# Tuning a minibinder against a LexA DNA-binding domain protein

The target is a LexA repressor DNA-binding domain-containing protein from Peptoclostridium.

Target sequence: MYGRSCEEYCSETLRSDMIVFIRECQSMGYCPSRKEIGAKVGRAPSVVNKHLHRMANDGVLELKGVRRIEFL

Starting minibinder: MRLFDAEVGPDGRLRAVPLDPDDPDYGRVRRLPVPLPAPLPANGNYYLMAAIDEDGNPLVAIGNVDDDDEPEFEPAA

The two are predicted to dock like this:
Amino acid sequence: MYGRSCEEYCSETLRSDMIVFIRECQSMGYCPSRKEIGAKVGRAPSVVNKHLHRMANDGVLELKGVRRIEFL
Amino acid sequence: MRLFDAEVGPDGRLRAVPLDPDDPDYGRVRRLPVPLPAPLPANGNYYLMAAIDEDGNPLVAIGNVDDDDEPEFEPAA
């Protein structure tokens, strides 16, 4: 379900939901695009990209090459 | 507008990958013939994005990982 208010969907929940979705896709042999992640979590692809870079800066994951996301 | 995640390649040029799976270049690295937006922040809290507008013009943006706002795209030429 999309469309929940920002008050109910904090940054920690957003990061967690992104990680869960990305890990789920990778278990199926598939790396999701930023647009696909955004559709899952209700955010624009550019916002998703920003958060991926924030997570990489925090040491949560690495953005490797063209499309690879590797959790640390 | 076509959006890309971008990085500085080993040759010092921008390499860009599409964010949208419907992009014709999805899954491929696109080299953009544009100069780097200089100077890049020294502290490493940045990321790069590229765009190609509806007229085919390349744009570049420098984002700050700590900013809530999206970065502004500017002409790369």

Nothing here is measured in a lab: the structures are predicted, and each effect is judged from the computed interface.

## The surfaces around target S46 and S33

Trial 1 changes the binder from M to E at position 49 and E to P at position 70. M49, on the third strand, rests against target S46, while loop residue E70 hydrogen-bonds to that serine and touches target V47. The variant shows far poorer predicted binding. It has no reliable placement on the target, so the two mutations cannot be assessed separately. The starting design remains the parent, the design on which each trial builds.

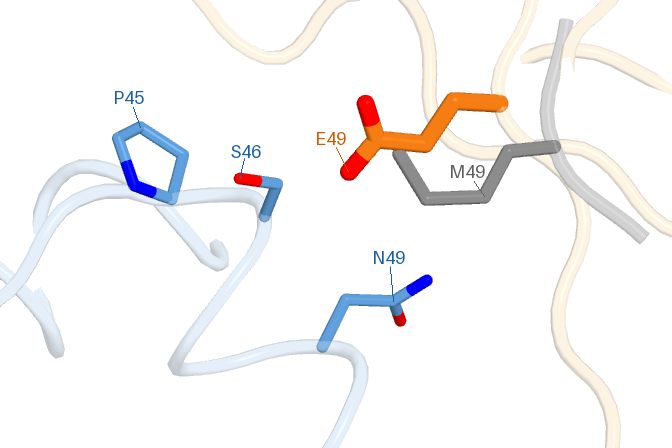
M to E at position 49 beside target P45, S46 and N49, with the old side chain gray, the new one orange and target residues blue. In every panel, a dashed line is a polar contact in that particular model; the text follows the consensus of the predictions, so the two can differ.

Trial 2 combines V to L at position 17, P to R at position 21 and V to Q at position 29. Both valines touch target V66, and the proline lies against target S33, K35 and E36. For this variant, the predicted affinity declines sharply. No dependable complex emerges to show why.

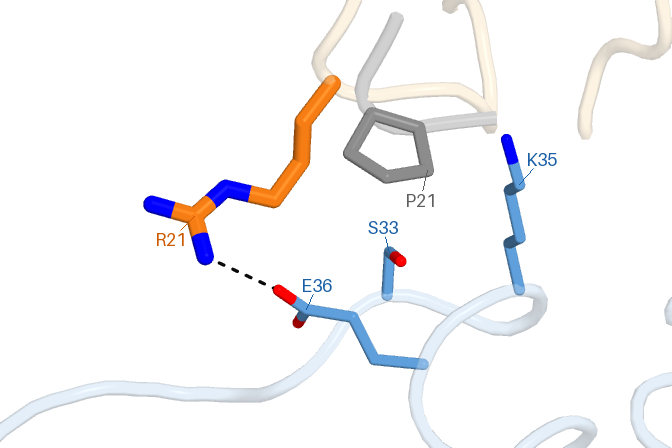
P to R at position 21, with target S33, K35 and E36.

Trial 3 makes R to L at position 15, P to E at position 21 and E to D at position 70. R15 has no stable contact, P21 meets target S33, K35 and E36, and E70 meets target S46 and V47. In the computational screen, the set is predicted to strengthen binding, and it becomes the parent.

Binder L15 also lacks a stable contact. E21 hydrogen-bonds to target S33, despite sitting near the like charge of target E36, and D70 forms a salt bridge with target K50. Binder L19 adds a backbone hydrogen bond to target R34, and binder D22 pairs with target K35. These polar contacts may explain the gain, but no single mutation can take the credit.

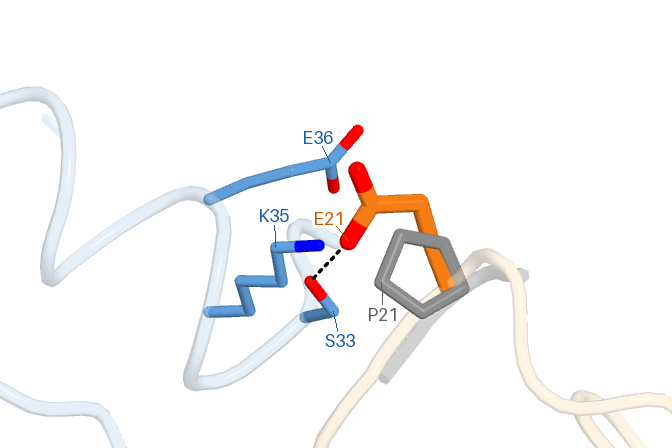
P to E at position 21, with target S33, K35 and E36.

## The target's K50 helix and V66 loop

Trial 4 makes E to A at position 21, Y to W at position 47 and D to E at position 67. E21 bonds to target S33, Y47 lies against target K50 and H53, and D67 makes backbone hydrogen bonds with target K50 and R54. The variant shows much poorer predicted binding. Its placement is too uncertain to reveal a cause.

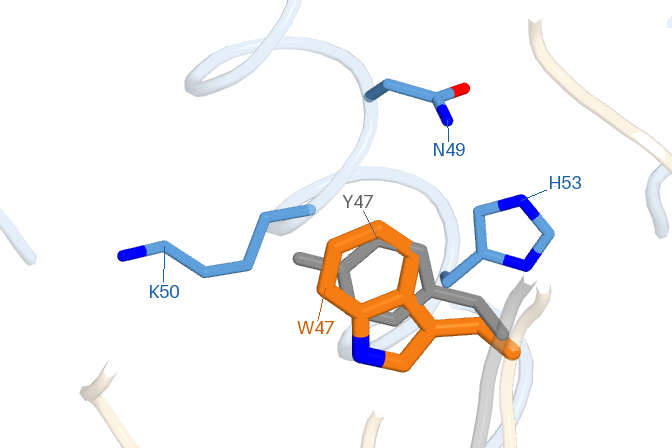
Y to W at position 47 in trial 4, with target N49, K50 and H53.

Trial 5 makes Y to W at position 47 alone, replacing the ring that meets target K50 and H53. The predicted affinity improves, and the variant becomes the parent. W47 keeps both partners, while binder M49 gains contact with target N49 and binder D69 adds a backbone hydrogen bond to target K50. Binder D66 also ends up near the like charge of target D58. The larger ring plausibly covers the lysine's carbon chain and the histidine more fully. The loss in trial 4 therefore seems to involve one or both of the other mutations.

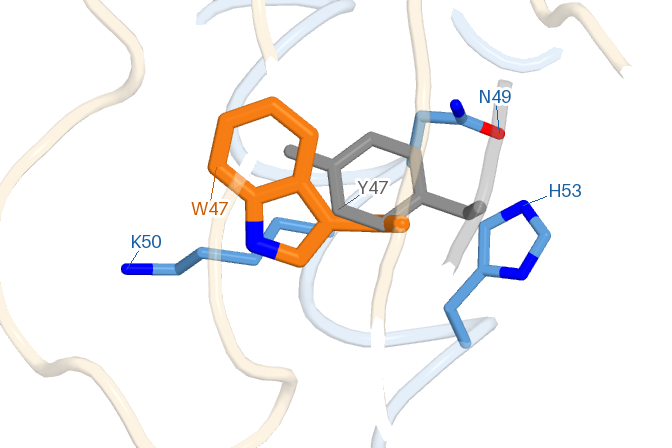
Y to W at position 47 in trial 5, with target N49, K50 and H53.

Trial 6 makes D to N at position 67 and D to A at position 70. In this parent, D67 has backbone hydrogen bonds with target K50 and R54, and D70 touches target V47. The pair is predicted to weaken binding greatly. N67 keeps only the bond to K50, A70 has no lasting contact, and binder V65 loses its packing against target R54. Removing two negative charges probably makes the loop less suited to this basic helix.

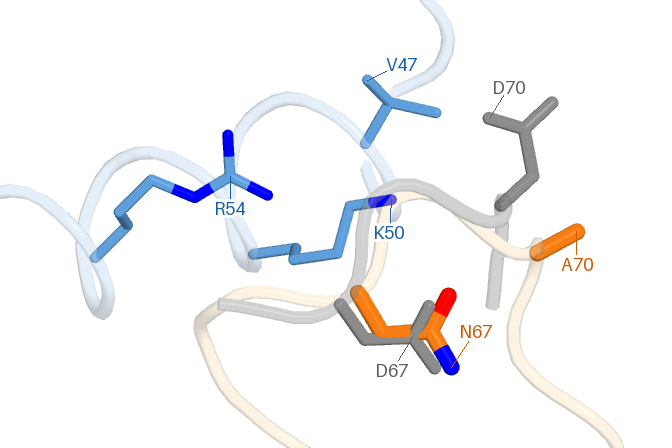
D to N at position 67 and D to A at position 70, with target V47, K50 and R54.

Trial 7 makes V to S at position 17 and P to R at position 35. V17 touches target V66, and P35 has no regular partner. The variant shows better predicted binding and becomes the parent. S17 still touches V66, and R35 makes no stable contact. Elsewhere, binder L3 meets target P45, binder Y26 packs against target V66 and bonds to its backbone, and binder D5 loses its salt bridge with target R34. The binder may settle a little differently, though the mutated residues' own contacts do not explain the gain.

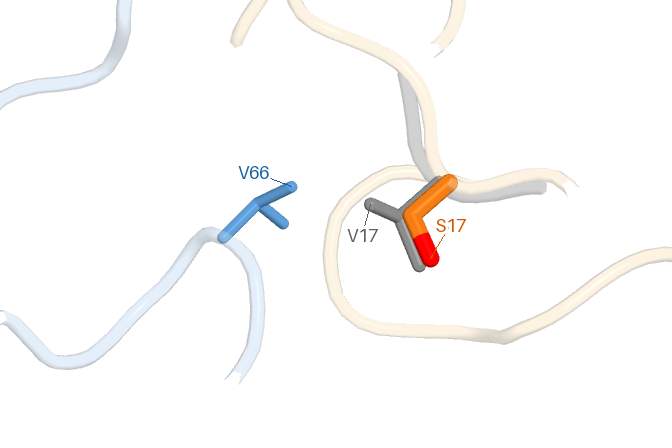
V to S at position 17, with target V66.

Trial 8 makes M to D at position 49, where the methionine lies across target S46, N49 and K50. The computed affinity declines steeply. D49 offers only a hydrogen bond to N49. Binder Y26 loses its contacts with target V66, and binder V65 its packing on target R54. Salt bridges form from binder D5 to target R34 and from binder D70 to target K50, but do not compensate. A short, charged side chain probably cannot replace methionine's long nonpolar surface.

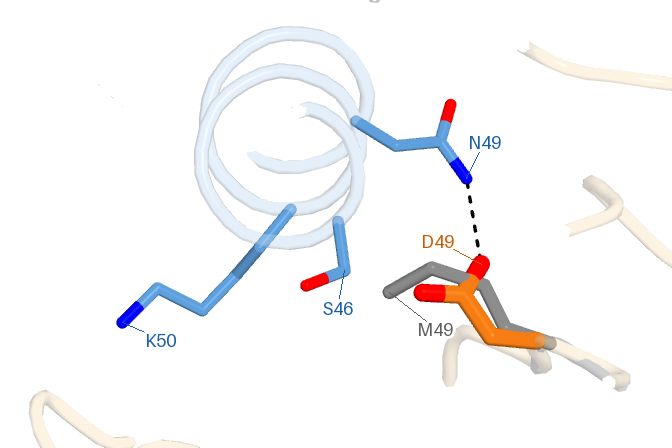
M to D at position 49, with target S46, N49 and K50.

## The patch from target S33 to E36

Trial 9 makes E to A at position 21, G to D at position 27 and P to Q at position 33. E21 contacts target S33 and E36, G27 grazes target V66 and R67, and binder P33 has no stable partner. The set is predicted to weaken binding severely. With no trustworthy complex, the cause stays open, although replacing glycine or proline can alter a loop's shape.

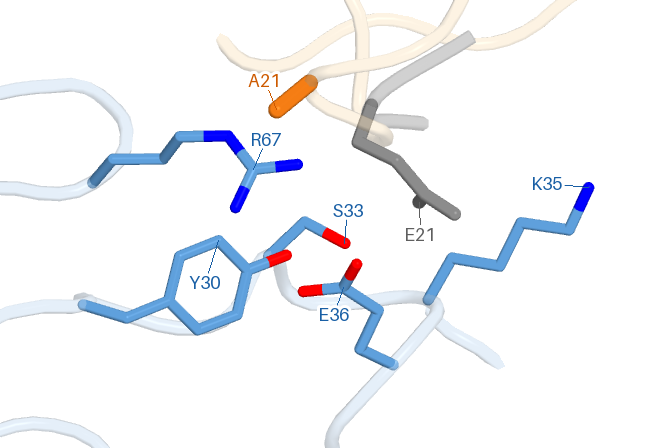
E to A at position 21, with target Y30, S33, K35, E36 and R67.

Trial 10 pairs D to E at position 5 with E to A at position 21. D5 hydrogen-bonds to target N49 and H53, and E21 to target S33. The variant shows far poorer predicted binding and cannot be placed reliably. All three variants with A21 fare badly, which casts suspicion on alanine, but each carries other mutations.

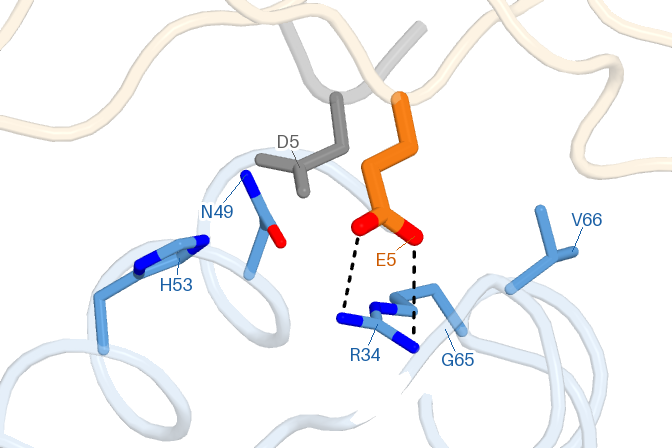
D to E at position 5, with target R34, N49, H53, G65 and V66.

Trial 11 makes L to H at position 19. The leucine nestles against target R34, P45 and N49, and its backbone hydrogen-bonds to the backbones of target R34 and K35. The modelled affinity declines sharply, and no convincing complex remains. A polar, flat histidine likely fits poorly where leucine packs, and may disturb the backbone pairing too.

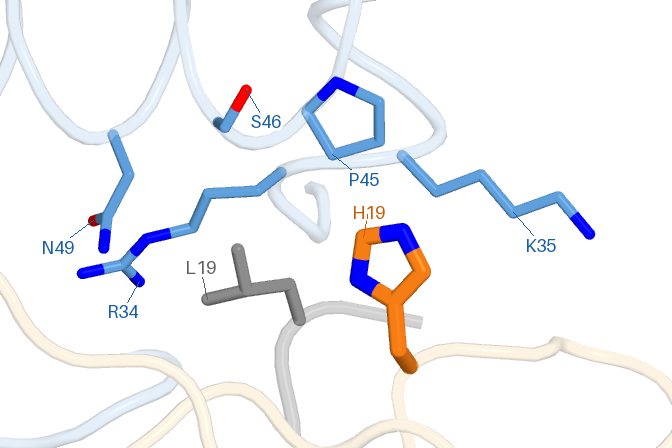
L to H at position 19, with target R34, K35, P45, S46 and N49.

Trial 12 makes E to K at position 21, D to K at position 67 and F to L at position 73. E21 meets target S33 and E36, D67 bonds to target K50 and R54, and F73 touches target S46. The set is predicted to weaken binding greatly. A lysine at position 67 could repel the basic helix, but there is no reliable structure to check this against.

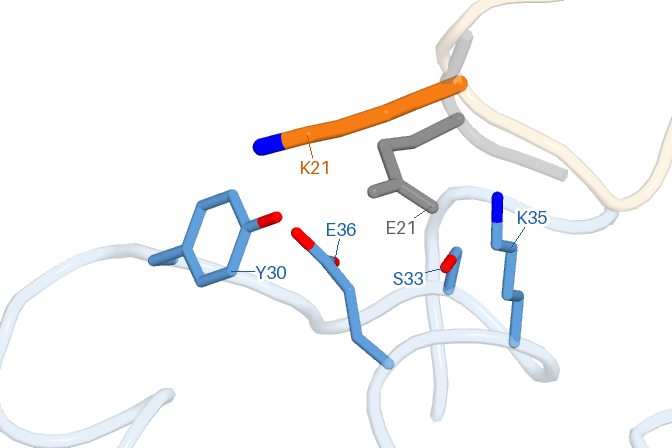
E to K at position 21, with the variant laid onto the parent's pose beside target Y30, S33, K35 and E36.

## Around target H53, R54 and N57

Trial 13 makes V to L at position 65 and D to P at position 70. V65 sits against target H53, R54 and N57, with a backbone hydrogen bond to R54, and D70 touches target V47. The variant shows much poorer predicted binding. L65 keeps the valine's contacts, but P70 has no stable partner. Binder N45 gains a bond to target N57, while binder L3, S17 and W47 lose target P45, V66 and H53, respectively. Extra bulk or a stiffer loop may shift the whole binder.

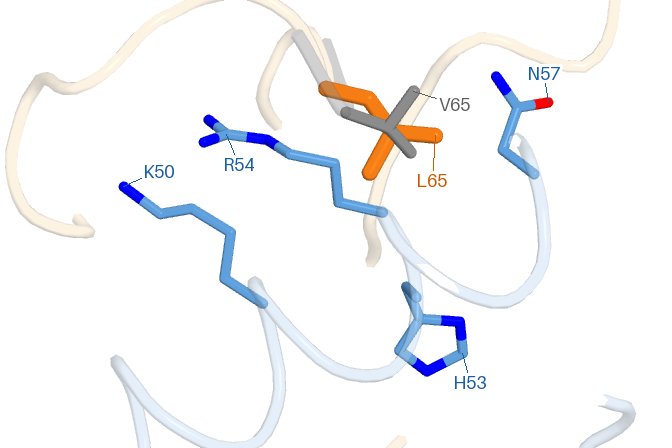
V to L at position 65, with target K50, H53, R54 and N57.

Trial 14 makes S to W at position 17, V to S at position 65 and D to E at position 67. S17 touches target V66, V65 spans target H53, R54 and N57, and D67 bonds to target K50 and R54. The predicted affinity declines steeply. W17 still meets V66, but S65 reaches only N57 and E67 merely brushes R54. Losing the loop's close fit probably outweighs new polar contacts, which include salt bridges from binder D5 and D68 to target R34 and K50, respectively.

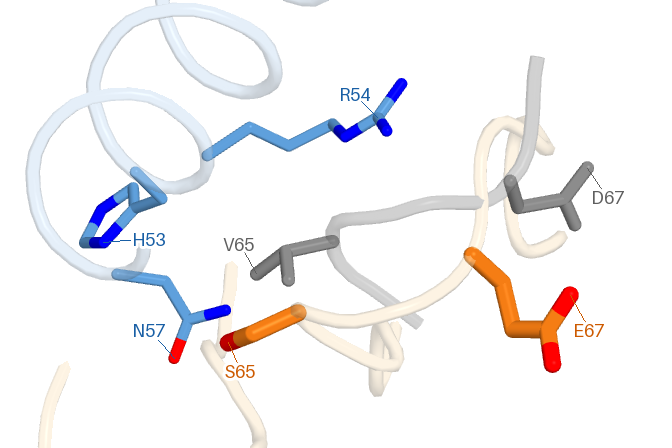
V to S at position 65 and D to E at position 67, with target H53, R54 and N57.

Trial 15 makes E to R at position 21 and D to L at position 66. E21 bonds to target S33 but lies near acidic target E36, and D66 lies near acidic target D58. The pair is predicted to leave binding about unchanged, so the parent stays. R21 forms a salt bridge with target E36 and hydrogen-bonds to target Y30 and the backbone of target C31. L66 skims target R54 and N57, and binder D67 loses its bond to target K50. Gains and losses may cancel, or the like charges may have cost little.

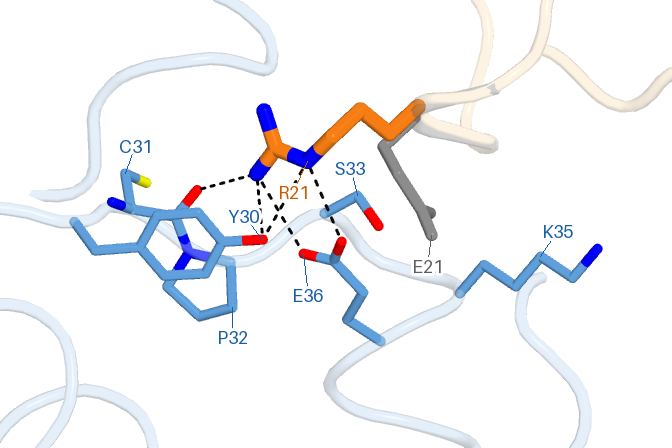
E to R at position 21, with target Y30, C31, S33 and E36 among the residues drawn.

Trial 16 makes W to E at position 47, replacing the ring against target K50 and H53. The variant shows far poorer predicted binding. E47 still touches both, and hydrogen-bonds to target N49 and the backbone of K50. However, binder L3 leaves target P45, and binder Y26 loses its bond to target V66. Broad aromatic packing seems more valuable here than added hydrogen bonds, perhaps because a carboxylate is costly to shield from water.

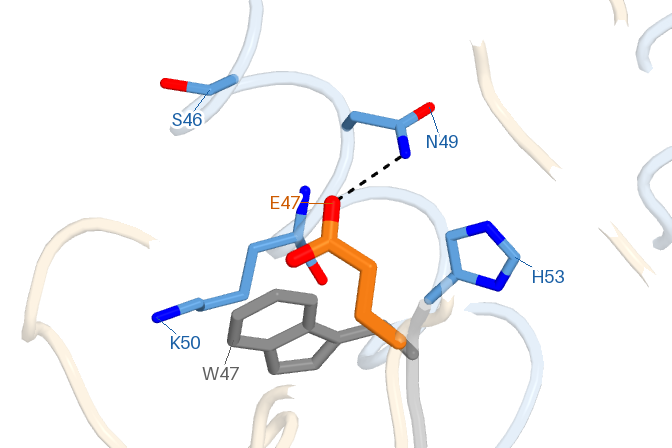
W to E at position 47, with target S46, N49, K50 and H53.

## Around target R34 and P45

Trial 17 makes L to A at position 19 and D to E at position 69. L19 fits against target R34, P45 and N49, and D69 has a backbone hydrogen bond with target K50. The computed affinity declines sharply, leaving no dependable placement. Alanine may be too small to fill the leucine's site, though the second mutation could contribute.

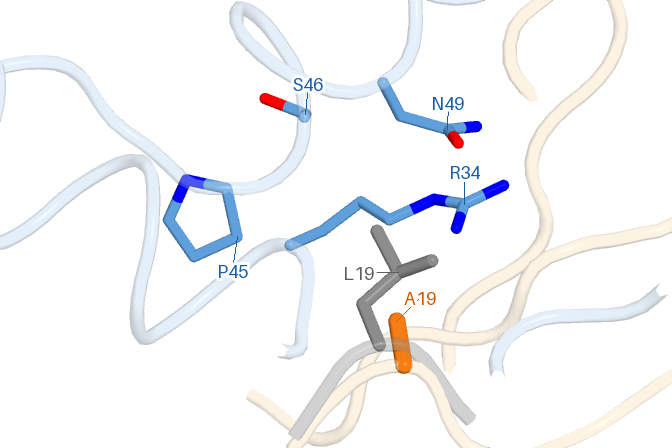
L to A at position 19, with the variant laid onto the parent's pose beside target R34, P45, S46 and N49.

Trial 18 makes L to M at position 3 and L to Y at position 19. Both leucines touch target P45, and L19 also engages target R34, K35 and N49. The pair is predicted to weaken binding severely, and the arrangement of the complex is uncertain. Tyrosine is not tested alone, but together with histidine and alanine it suggests a site that prefers leucine's size and shape.

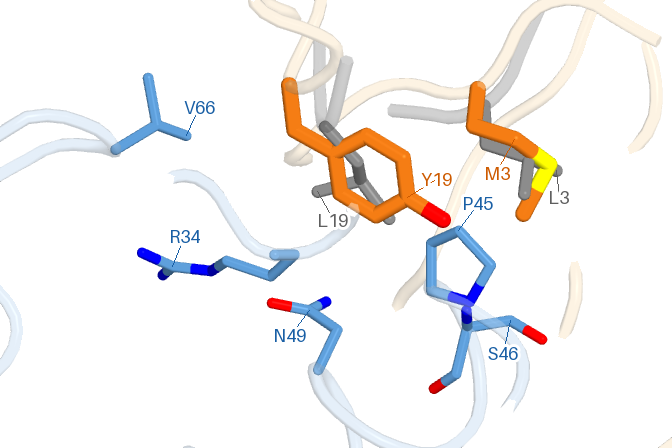
L to Y at position 19 and L to M at position 3, with the variant laid onto the parent's pose beside target R34, P45, S46, N49 and V66.

Trial 19 makes P to G at position 18, a second-strand residue that only grazes target V66. The variant shows much poorer predicted binding and has no reliable placement. So slight a contact does not explain the loss. Proline may instead hold the backbone ready for neighbouring L19, whereas glycine would loosen it.

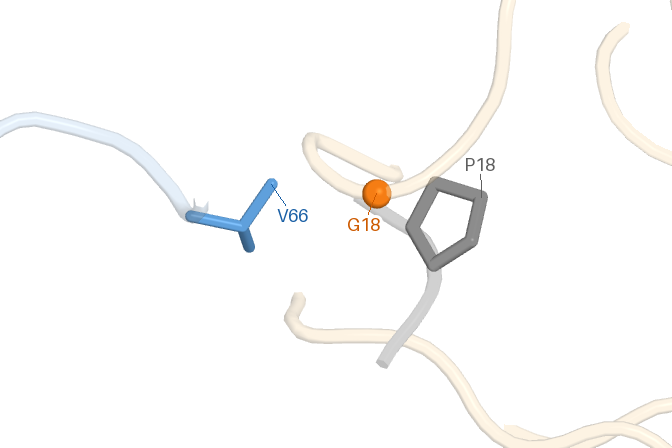
P to G at position 18, with the variant laid onto the parent's pose beside target V66.

## The whole interface

The best design is the parent established in trial 7. It carries R to L at position 15, V to S at position 17, P to E at position 21, P to R at position 35, Y to W at position 47 and E to D at position 70. Its interface is modelled with confidence, and its predicted binding is far better than the starting design's.

Final sequence: MRLFDAEVGPDGRLLASPLDEDDPDYGRVRRLPVRLPAPLPANGNYWLMAAIDEDGNPLVAIGNVDDDDDPEFEPAA

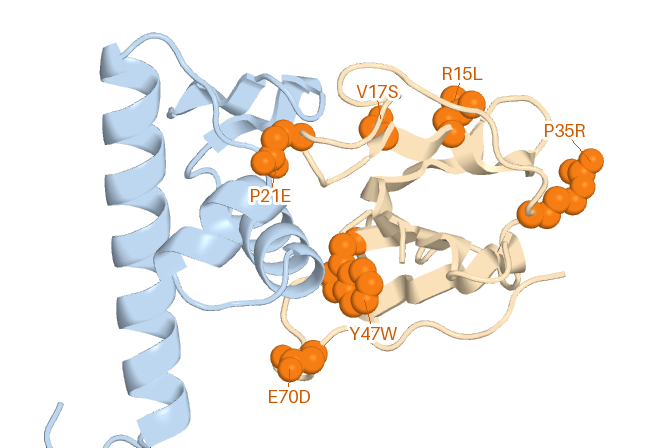
The final complex, with the target pale blue, the binder pale orange and side chains that differ from the start as orange spheres.

The predictions favor nonpolar packing at three binder positions, each supported by a single mutation. Position 19 suits leucine, which fits against target R34, P45 and N49 while pairing with the target backbone. Position 47 suits a large aromatic ring over target K50 and H53, with tryptophan ahead of tyrosine. Position 49 suits methionine across target S46, N49 and K50. Proline at position 18 is also favored, probably as backbone support.

Evidence from combined mutations favors valine at position 65 and aspartates at positions 67 to 70, in a loop that meets target K50 and R54 largely through backbone hydrogen bonds. Binder D5, D20 and Y26 add polar contacts, though none is tested alone. Position 21 can accommodate glutamate or, alongside L66, arginine, each finding its own hydrogen-bond partners.

The predictions argue against acids at positions 47 and 49, histidine at 19 and glycine at 18. Less directly, they argue against alanine or tyrosine at 19, alanine at 21, proline at 70 and replacing binder D67. Against this basic surface, they favor keeping negative charge in the surrounding loops and close nonpolar packing at the centre.